The target is an antibiotic biosynthesis monooxygenase from Pseudomonadota.

Target sequence: MFLAMNRFQVIKDKAGDFEAMWLGRDSDLPNNPGFVEFRLLRGPEHEDYILYASHTFWESEADFVTWTKSESFRKAHKNAGKASDPVTIGHPNFESFETLQTIGKSGG

Starting nanobody, numbered sequentially along the chain: QLQLVESGGGLVQAGGSLRLSCTASGSTLFMGWFRQGPGKEREFVAIIWIDSTRIYYADSVKGRFTISRDNAKNTLYLQMNSLKSEDTAVYYCAAAHEDNSFKAVWGKGTRVTVSS

Predicted structure:
């Protein structure tokens, strides 16, 4: 299992705009081959920003790479960086991970 | 399927008030109001989380609009005061179900017209 992660430094008084972008999105991400799970995470508040993260789990890195080349990806990113009022400080920090071990809840 | 039904739109004079309602058919993690004015893109108005402690407003409505929710009734409200002609729009309720946050569920919208 492959984890793709973006970390966002969200401008404090733009947190509502940032969260609204995710609530209002029309994404077919879950329909892409190899998609497993997505989570949007709100992290701690810092002096100049609030940390947010997106976690996208894929069955494989190849599935993730295929998605980055798809129409689904282009639609999801066509408005990125085009807003007249930025919501984040700079670009997202992208990180990726290969899962070595998974321990689930028993019985469920 | 999660379903949303808005009500409360209408014609109102500038400076007046309206209260919008949105009833959800099930539990939601967070809900919000969006609006689309004539010739404009849909824009965020307000969002509220299930615990009602995290609330955000668009700058254009701060101090005039109040969002709230009644979790026992699965109902979202928007109290709109001091209405301006710029508030004329179709208002949409949106919600994210706990099980599927990738695609918001939208209501059909309720029209608000503010006359001067």

Every structure and binding outcome here was computed, and nothing was measured.

## Ala96Lys and Phe102His

Per the model, Ala96Lys with Phe102His probably enhanced recognition of the target greatly. Ala96 had only grazed target Leu23, whereas lysine packed against it and hydrogen-bonded to the backbone of target Trp22 and Arg25. Phe102 had rested on target Arg25, Leu29, Pro30, Phe35 and Phe38. Histidine kept only Pro30, but formed a backbone-to-backbone hydrogen bond with target Ser27.

Binder Ile47 also reached target Leu23, and binder Ala104 gained a backbone hydrogen bond to target Asp26. The new bonds may have outweighed the lost packing, though neither swap could be credited alone. This mutant became the current lead.

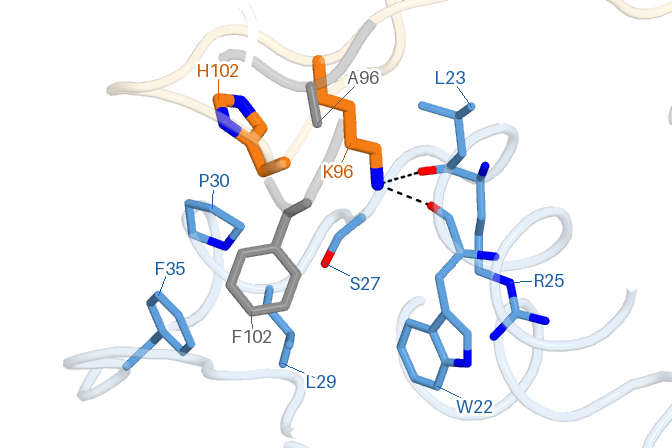
Ala96Lys and Phe102His, with old side chains in gray, new ones in orange, and target residues including Trp22, Leu23, Arg25, Ser27 and Pro30 in blue. In every panel, a dashed line is a polar contact in that particular model; the text follows the consensus of the predictions, so the two can differ.

## Lys96Arg

Model output for Lys96Arg showed severely impaired binding. Arginine kept lysine's contacts and added a hydrogen bond to the backbone of target Leu23, but binder Ile47, His102 and Ala104 lost the contacts they had just gained. Its broader tip may have unsettled these other residues. Lysine stayed.

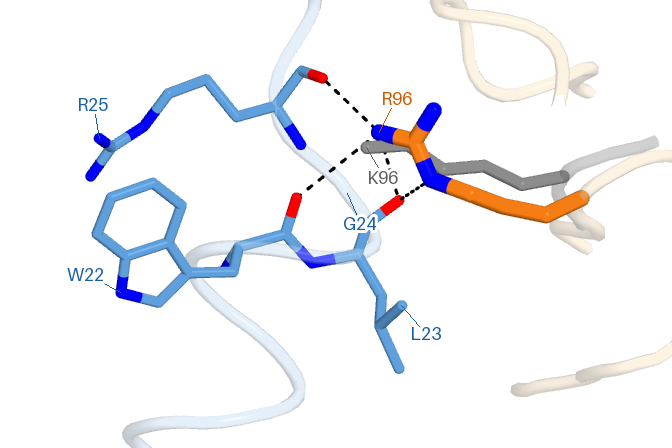
Lys96Arg beside target Trp22, Leu23, Gly24 and Arg25.

## Met31Asp

Predicted affinity after Met31Asp stood about level with that of the current lead. Both side chains merely brushed target Leu23, suggesting a minor role at the interface. Binder Phe30 picked up target Glu19, while binder Ile47 slipped off target Leu23. The swap was not kept.

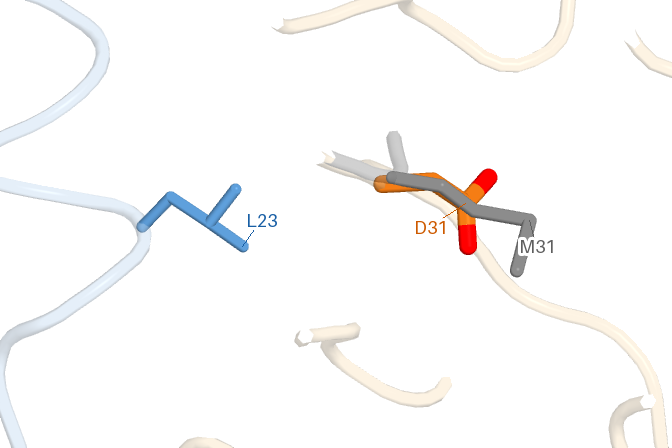
Met31Asp near target Leu23.

## Arg54Val and Tyr56Val

Against the target, Arg54Val with Tyr56Val made for a far worse predicted binder. Arg54 had formed a salt bridge with target Glu19, and Tyr56 had covered target Ala15, Gly16 and Glu19, hydrogen-bonding to the last. Short, nonpolar valines cannot supply those polar bonds, but the mutant could not be placed reliably, so its contacts were unknown. Both swaps were dropped.

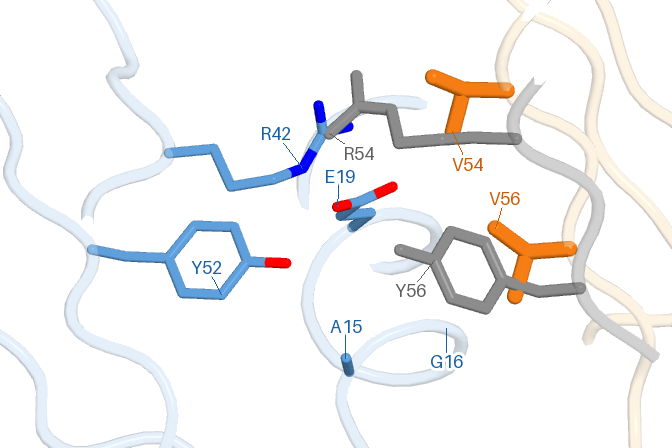
Arg54Val and Tyr56Val with target Ala15, Gly16, Glu19, Arg42 and Tyr52.

## Ala104Thr

According to the model, Ala104Thr probably enhanced recognition. Threonine preserved alanine's contact with target Gly24 and its backbone hydrogen bond to target Asp26, and added hydrogen bonds to the backbone of target Leu23 and Arg25. A small hydroxyl-bearing side chain seemed well suited to this exposed backbone, where a helix gives way to a loop. Elsewhere, binder Phe30 gained target Glu19, and binder Lys96 lost its bond to target Trp22. The mutant became the current lead.

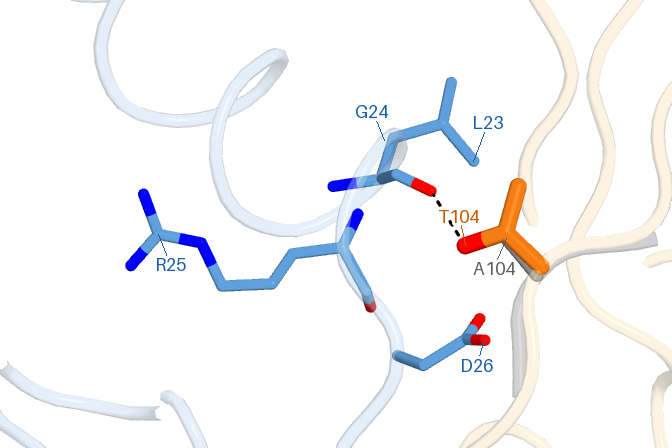
Ala104Thr alongside target Leu23, Gly24, Arg25 and Asp26.

## Tyr56Thr

For Tyr56Thr, the model returned impaired binding. Threonine still hydrogen-bonded to target Glu19, but gave up the ring's packing over target Ala15, Gly16 and Glu19, along with a hydrogen bond to target Arg42. A hydroxyl alone was apparently no substitute for a broad ring against this helix, and tyrosine remained.

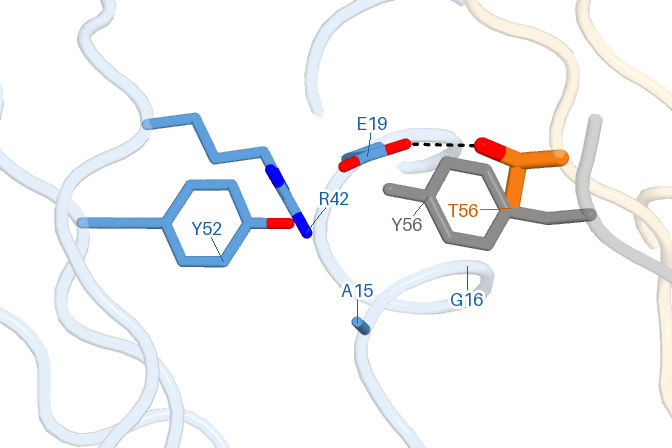
Tyr56Thr with target Ala15, Gly16, Glu19 and Arg42.

## Thr53Asp

Computed affinity after Thr53Asp stood above that of the current lead. Neither residue made lasting contact with the target, and the only other change was that binder Thr104 stopped packing against target Gly24. The contacts did not explain the gain. Asp53 was carried forward into the current lead.

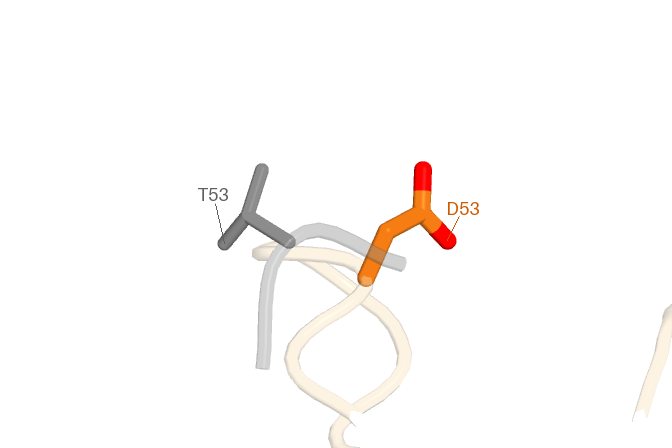
Thr53Asp, with no target residue near enough to draw.

## Arg54Asn and Lys96Glu

Together, Arg54Asn and Lys96Glu made for a much poorer binder in the prediction. The swaps removed the positive charges that had paired with target Glu19 and faced the backbone of target Arg25, respectively. No trustworthy arrangement of the complex emerged, so this mutant could not show which loss mattered more. It was set aside.

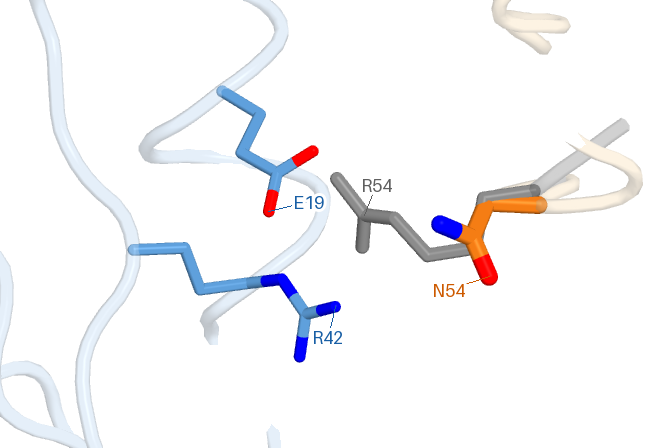
Arg54Asn laid onto the earlier design's pose, near target Glu19 and Arg42.

## Lys96Glu

Per the model, Lys96Glu alone probably impaired recognition severely. Glutamate still lay against target Leu23, but the hydrogen bond to the backbone of target Arg25 vanished, and binder Lys103 and Thr104 lost contacts with target Asp26. A carboxylate cannot donate a hydrogen bond to backbone carbonyls and may repel them. This swap, also rejected, could by itself have accounted for the previous mutant's decline.

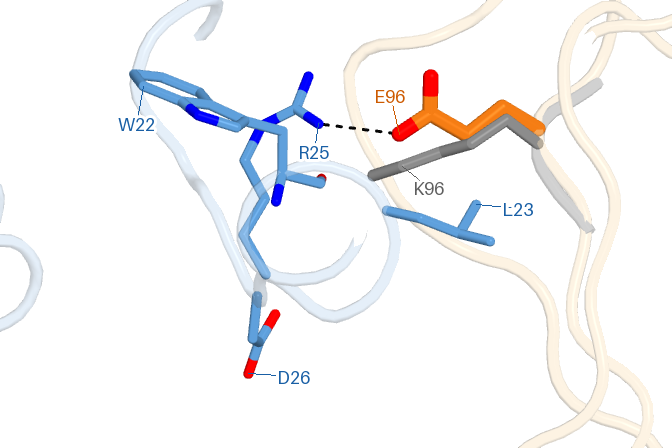
Lys96Glu beside target Trp22, Leu23, Arg25 and Asp26.

## His102Asn

Model output for His102Asn indicated essentially unaltered binding. Asparagine retained the contact with target Pro30 and the backbone-to-backbone bond with target Ser27, adding a side-chain bond to that same backbone. Main-chain bonding needs no particular side chain, which may explain the tolerance. The current lead kept histidine.

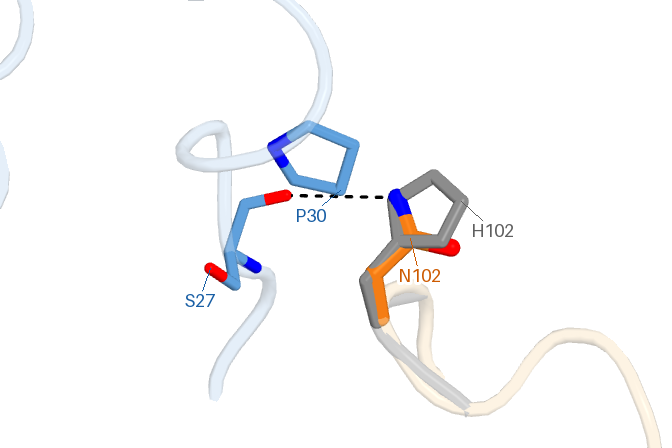
His102Asn next to target Ser27 and Pro30.

## His97Asp

Expected affinity after His97Asp was roughly level with the current lead's. Neither histidine nor aspartate engaged the target consistently, so there was probably little to disturb. The swap was not adopted.

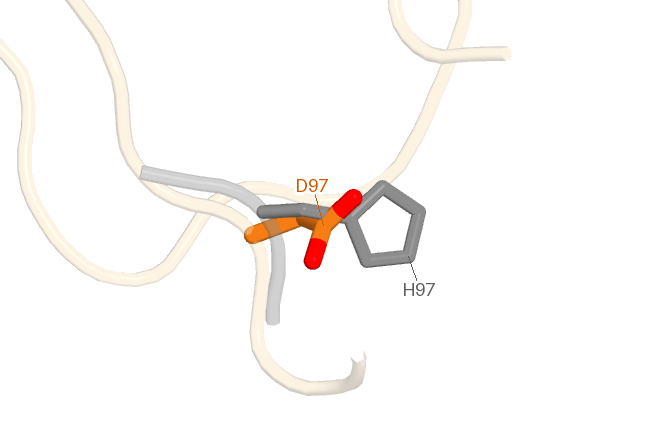
His97Asp, with no target residue within drawing distance.

## Ala94Arg

Against the target, Ala94Arg made for a far worse modelled binder. Alanine had scarcely reached target Leu23, while arginine hydrogen-bonded to the backbone of target Leu23 and Arg25 and formed a salt bridge with target Asp26. However, the nanobody shifted, pulling its Phe34 off target Leu23 and its Ile47 off target Glu19 and Ala20. Making room for arginine seemingly cost more than its bonds returned, and alanine stayed.

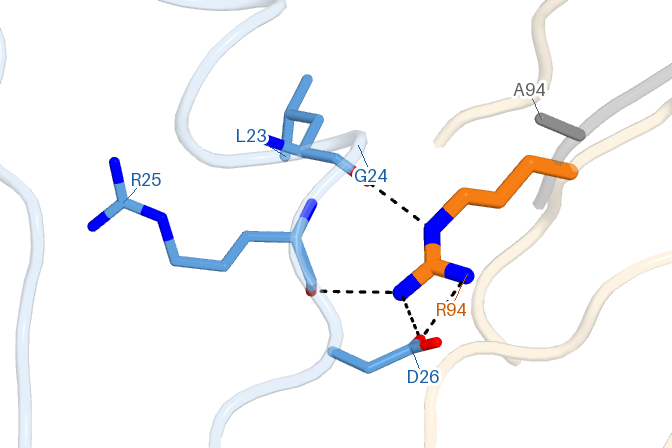
Ala94Arg with target Leu23, Gly24, Arg25 and Asp26.

## Lys96Arg with Asp53 and Thr104 present

By the model's account, Lys96Arg probably impaired recognition in this background too. Arginine bonded to the backbone of target Trp22 and Arg25 but lacked lysine's packing against target Leu23. Binder Ile47 also left that leucine, and binder Thor104 moved against it while losing its bond to target Arg25. Positive charge alone appeared insufficient, and lysine was retained.

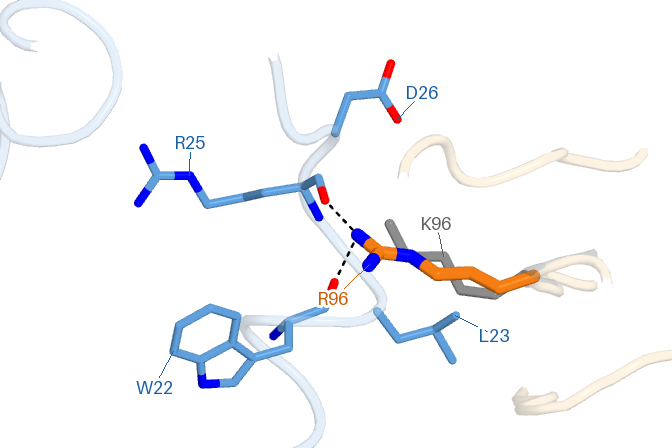
Lys96Arg near target Trp22, Leu23, Arg25 and Asp26.

## Arg54Thr

The model reported largely unaltered binding for Arg54Thr. Threonine gave up the salt bridge with target Glu19 and only skimmed target Arg42. Arginine had sat close to that positively charged residue, so lost attraction and relieved repulsion may have cancelled. The swap was not kept, but it hinted that Tyr56Val had been the costlier half of the earlier valine pair.

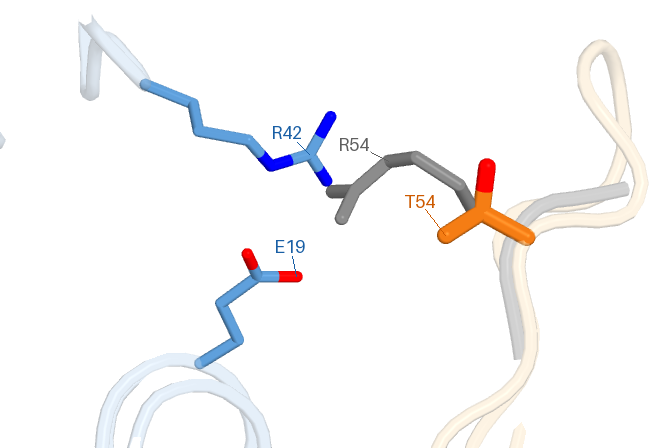
Arg54Thr with target Glu19 and Arg42.

## Lys96Leu

Predicted affinity after Lys96Leu fell below that of the current lead. Leucine made only glancing contact with target Leu23, and its side chain could not hydrogen-bond to target Arg25. Binder Phe34 and Ile47 lost packing along the helix, and new contacts from binder Trp49 to target Leu23 and binder Asp59 to target Lys14 evidently did not compensate. Lysine stayed, its long, slender chain and donor tip apparently fitting best.

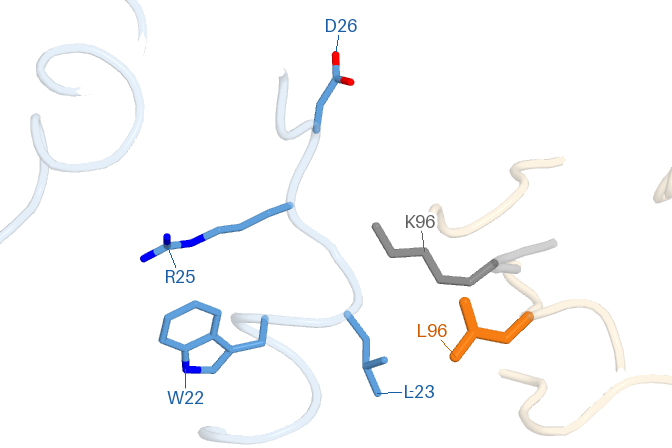
Lys96Leu beside target Trp22, Leu23, Arg25 and Asp26.

## Thr104Tyr

Thr104Tyr made for a much weaker predicted binder. Threonine had hydrogen-bonded with target Leu23, Arg25 and Asp26, whereas the tyrosine mutant had no dependable placement. The ring was plausibly too large for a site so close to the target's backbone. Threonine remained.

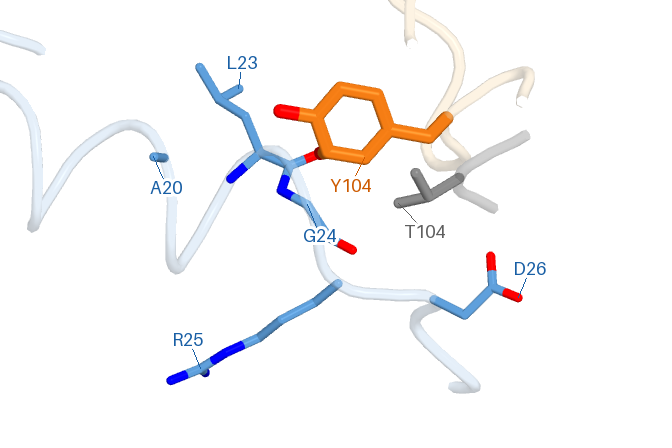
Thr104Tyr with target Ala20, Leu23, Gly24, Arg25 and Asp26.

## Tyr56Trp

Per the model, Tyr56Trp probably left recognition intact. Like tyrosine, tryptophan spread over target Ala15, Gly16 and Glu19 and hydrogen-bonded to that glutamate. Set beside Tyr56Thr, this suggested a preference for an aromatic ring carrying a hydrogen-bond donor. The current lead was unchanged.

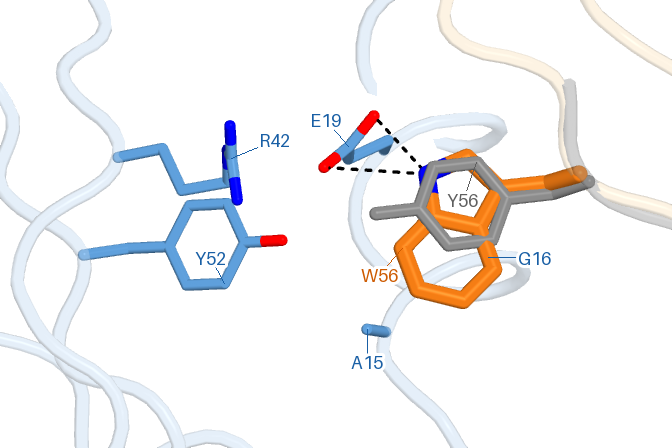
Tyr56Trp near target Ala15, Gly16, Glu19, Arg42 and Tyr52.

## Arg54Asp and Thr104His

Model output for Arg54Asp with Thr104His pointed to sharply impaired binding. The complex was too uncertain to read new contacts from. Aspartate might have repelled target Glu19, arginine's former partner, and histidine might have crowded the target backbone where threonine had bonded. Either could have been responsible, and neither was kept.

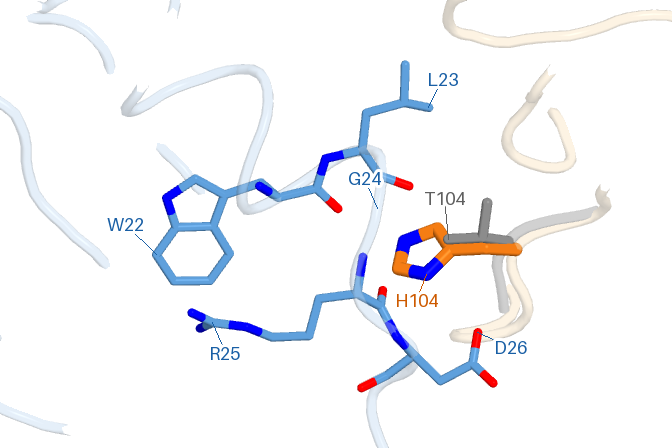
Thr104His laid onto the earlier design's pose, beside target Trp22 through Asp26.

## Ala94Ile and Ala95Met

Computed affinity after Ala94Ile and Ala95Met stood below the current lead's. Both alanines had lightly touched target Leu23. Isoleucine instead grazed target Gly24, and methionine found no regular partner. Binder Phe34 and Ile47 came off target Leu23, although binder Trp49 moved onto it. Added bulk may have disturbed the fit, but the swaps were not separated, and both were discarded.

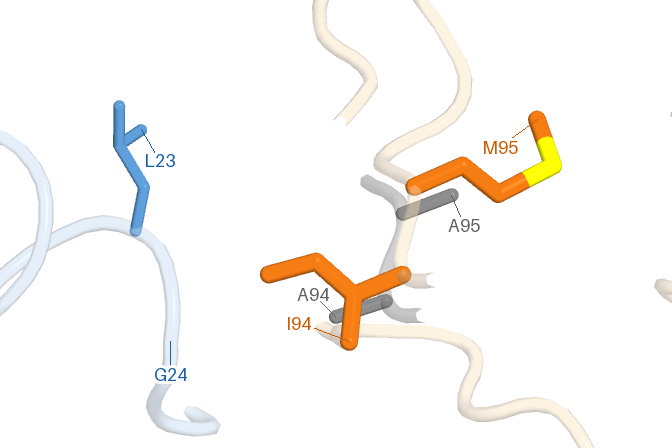
Ala94Ile and Ala95Met near target Leu23 and Gly24.

## What the predictions favored

The best design carried Thr53Asp, Ala96Lys, Phe102His and Ala104Thr. It was predicted to bind far better than the starting nanobody, with moderate confidence in the modelled interface.

Final sequence: QLQLVESGGGLVQAGGSLRLSCTASGSTLFMGWFRQGPGKEREFVAIIWIDSDRIYYADSVKGRFTISRDNAKNTLYLQMNSLKSEDTAVYYCAAKHEDNSHKTVWGKGTRVTVSS

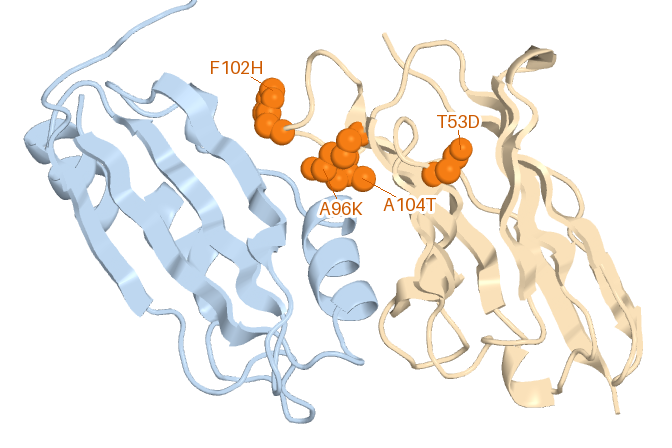
The whole final complex, with the target in pale blue, the binder in pale orange, and side chains that differ from the start as orange spheres.

The predictions favored a binder that covered the target's helix from Ala15 to Gly24 with nonpolar and aromatic side chains. Binder Phe30, Phe34 and Ile47 gathered around target Leu23, with binder Phe44 and Trp106 extending the cover. Binder Trp49 and Tyr56 hydrogen-bonded to target Glu19, and position 56 did best with tyrosine or tryptophan.

Where the helix ran into the loop, the predictions favored well-sized donors to the target's backbone: lysine at binder position 96 and threonine at 104. Histidine and asparagine served about equally at 102. Binder positions 31, 54 and 97 each tolerated the one swap tested alone there, and aspartate was preferred at 53 for reasons the contacts did not reveal.

The modelled choices to avoid were arginine, glutamate or leucine at 96, a small side chain at 56, and bulk at 104 or around 94. Extra hydrogen bonds were favored only when the surrounding fit, especially the packing around target Leu23, survived.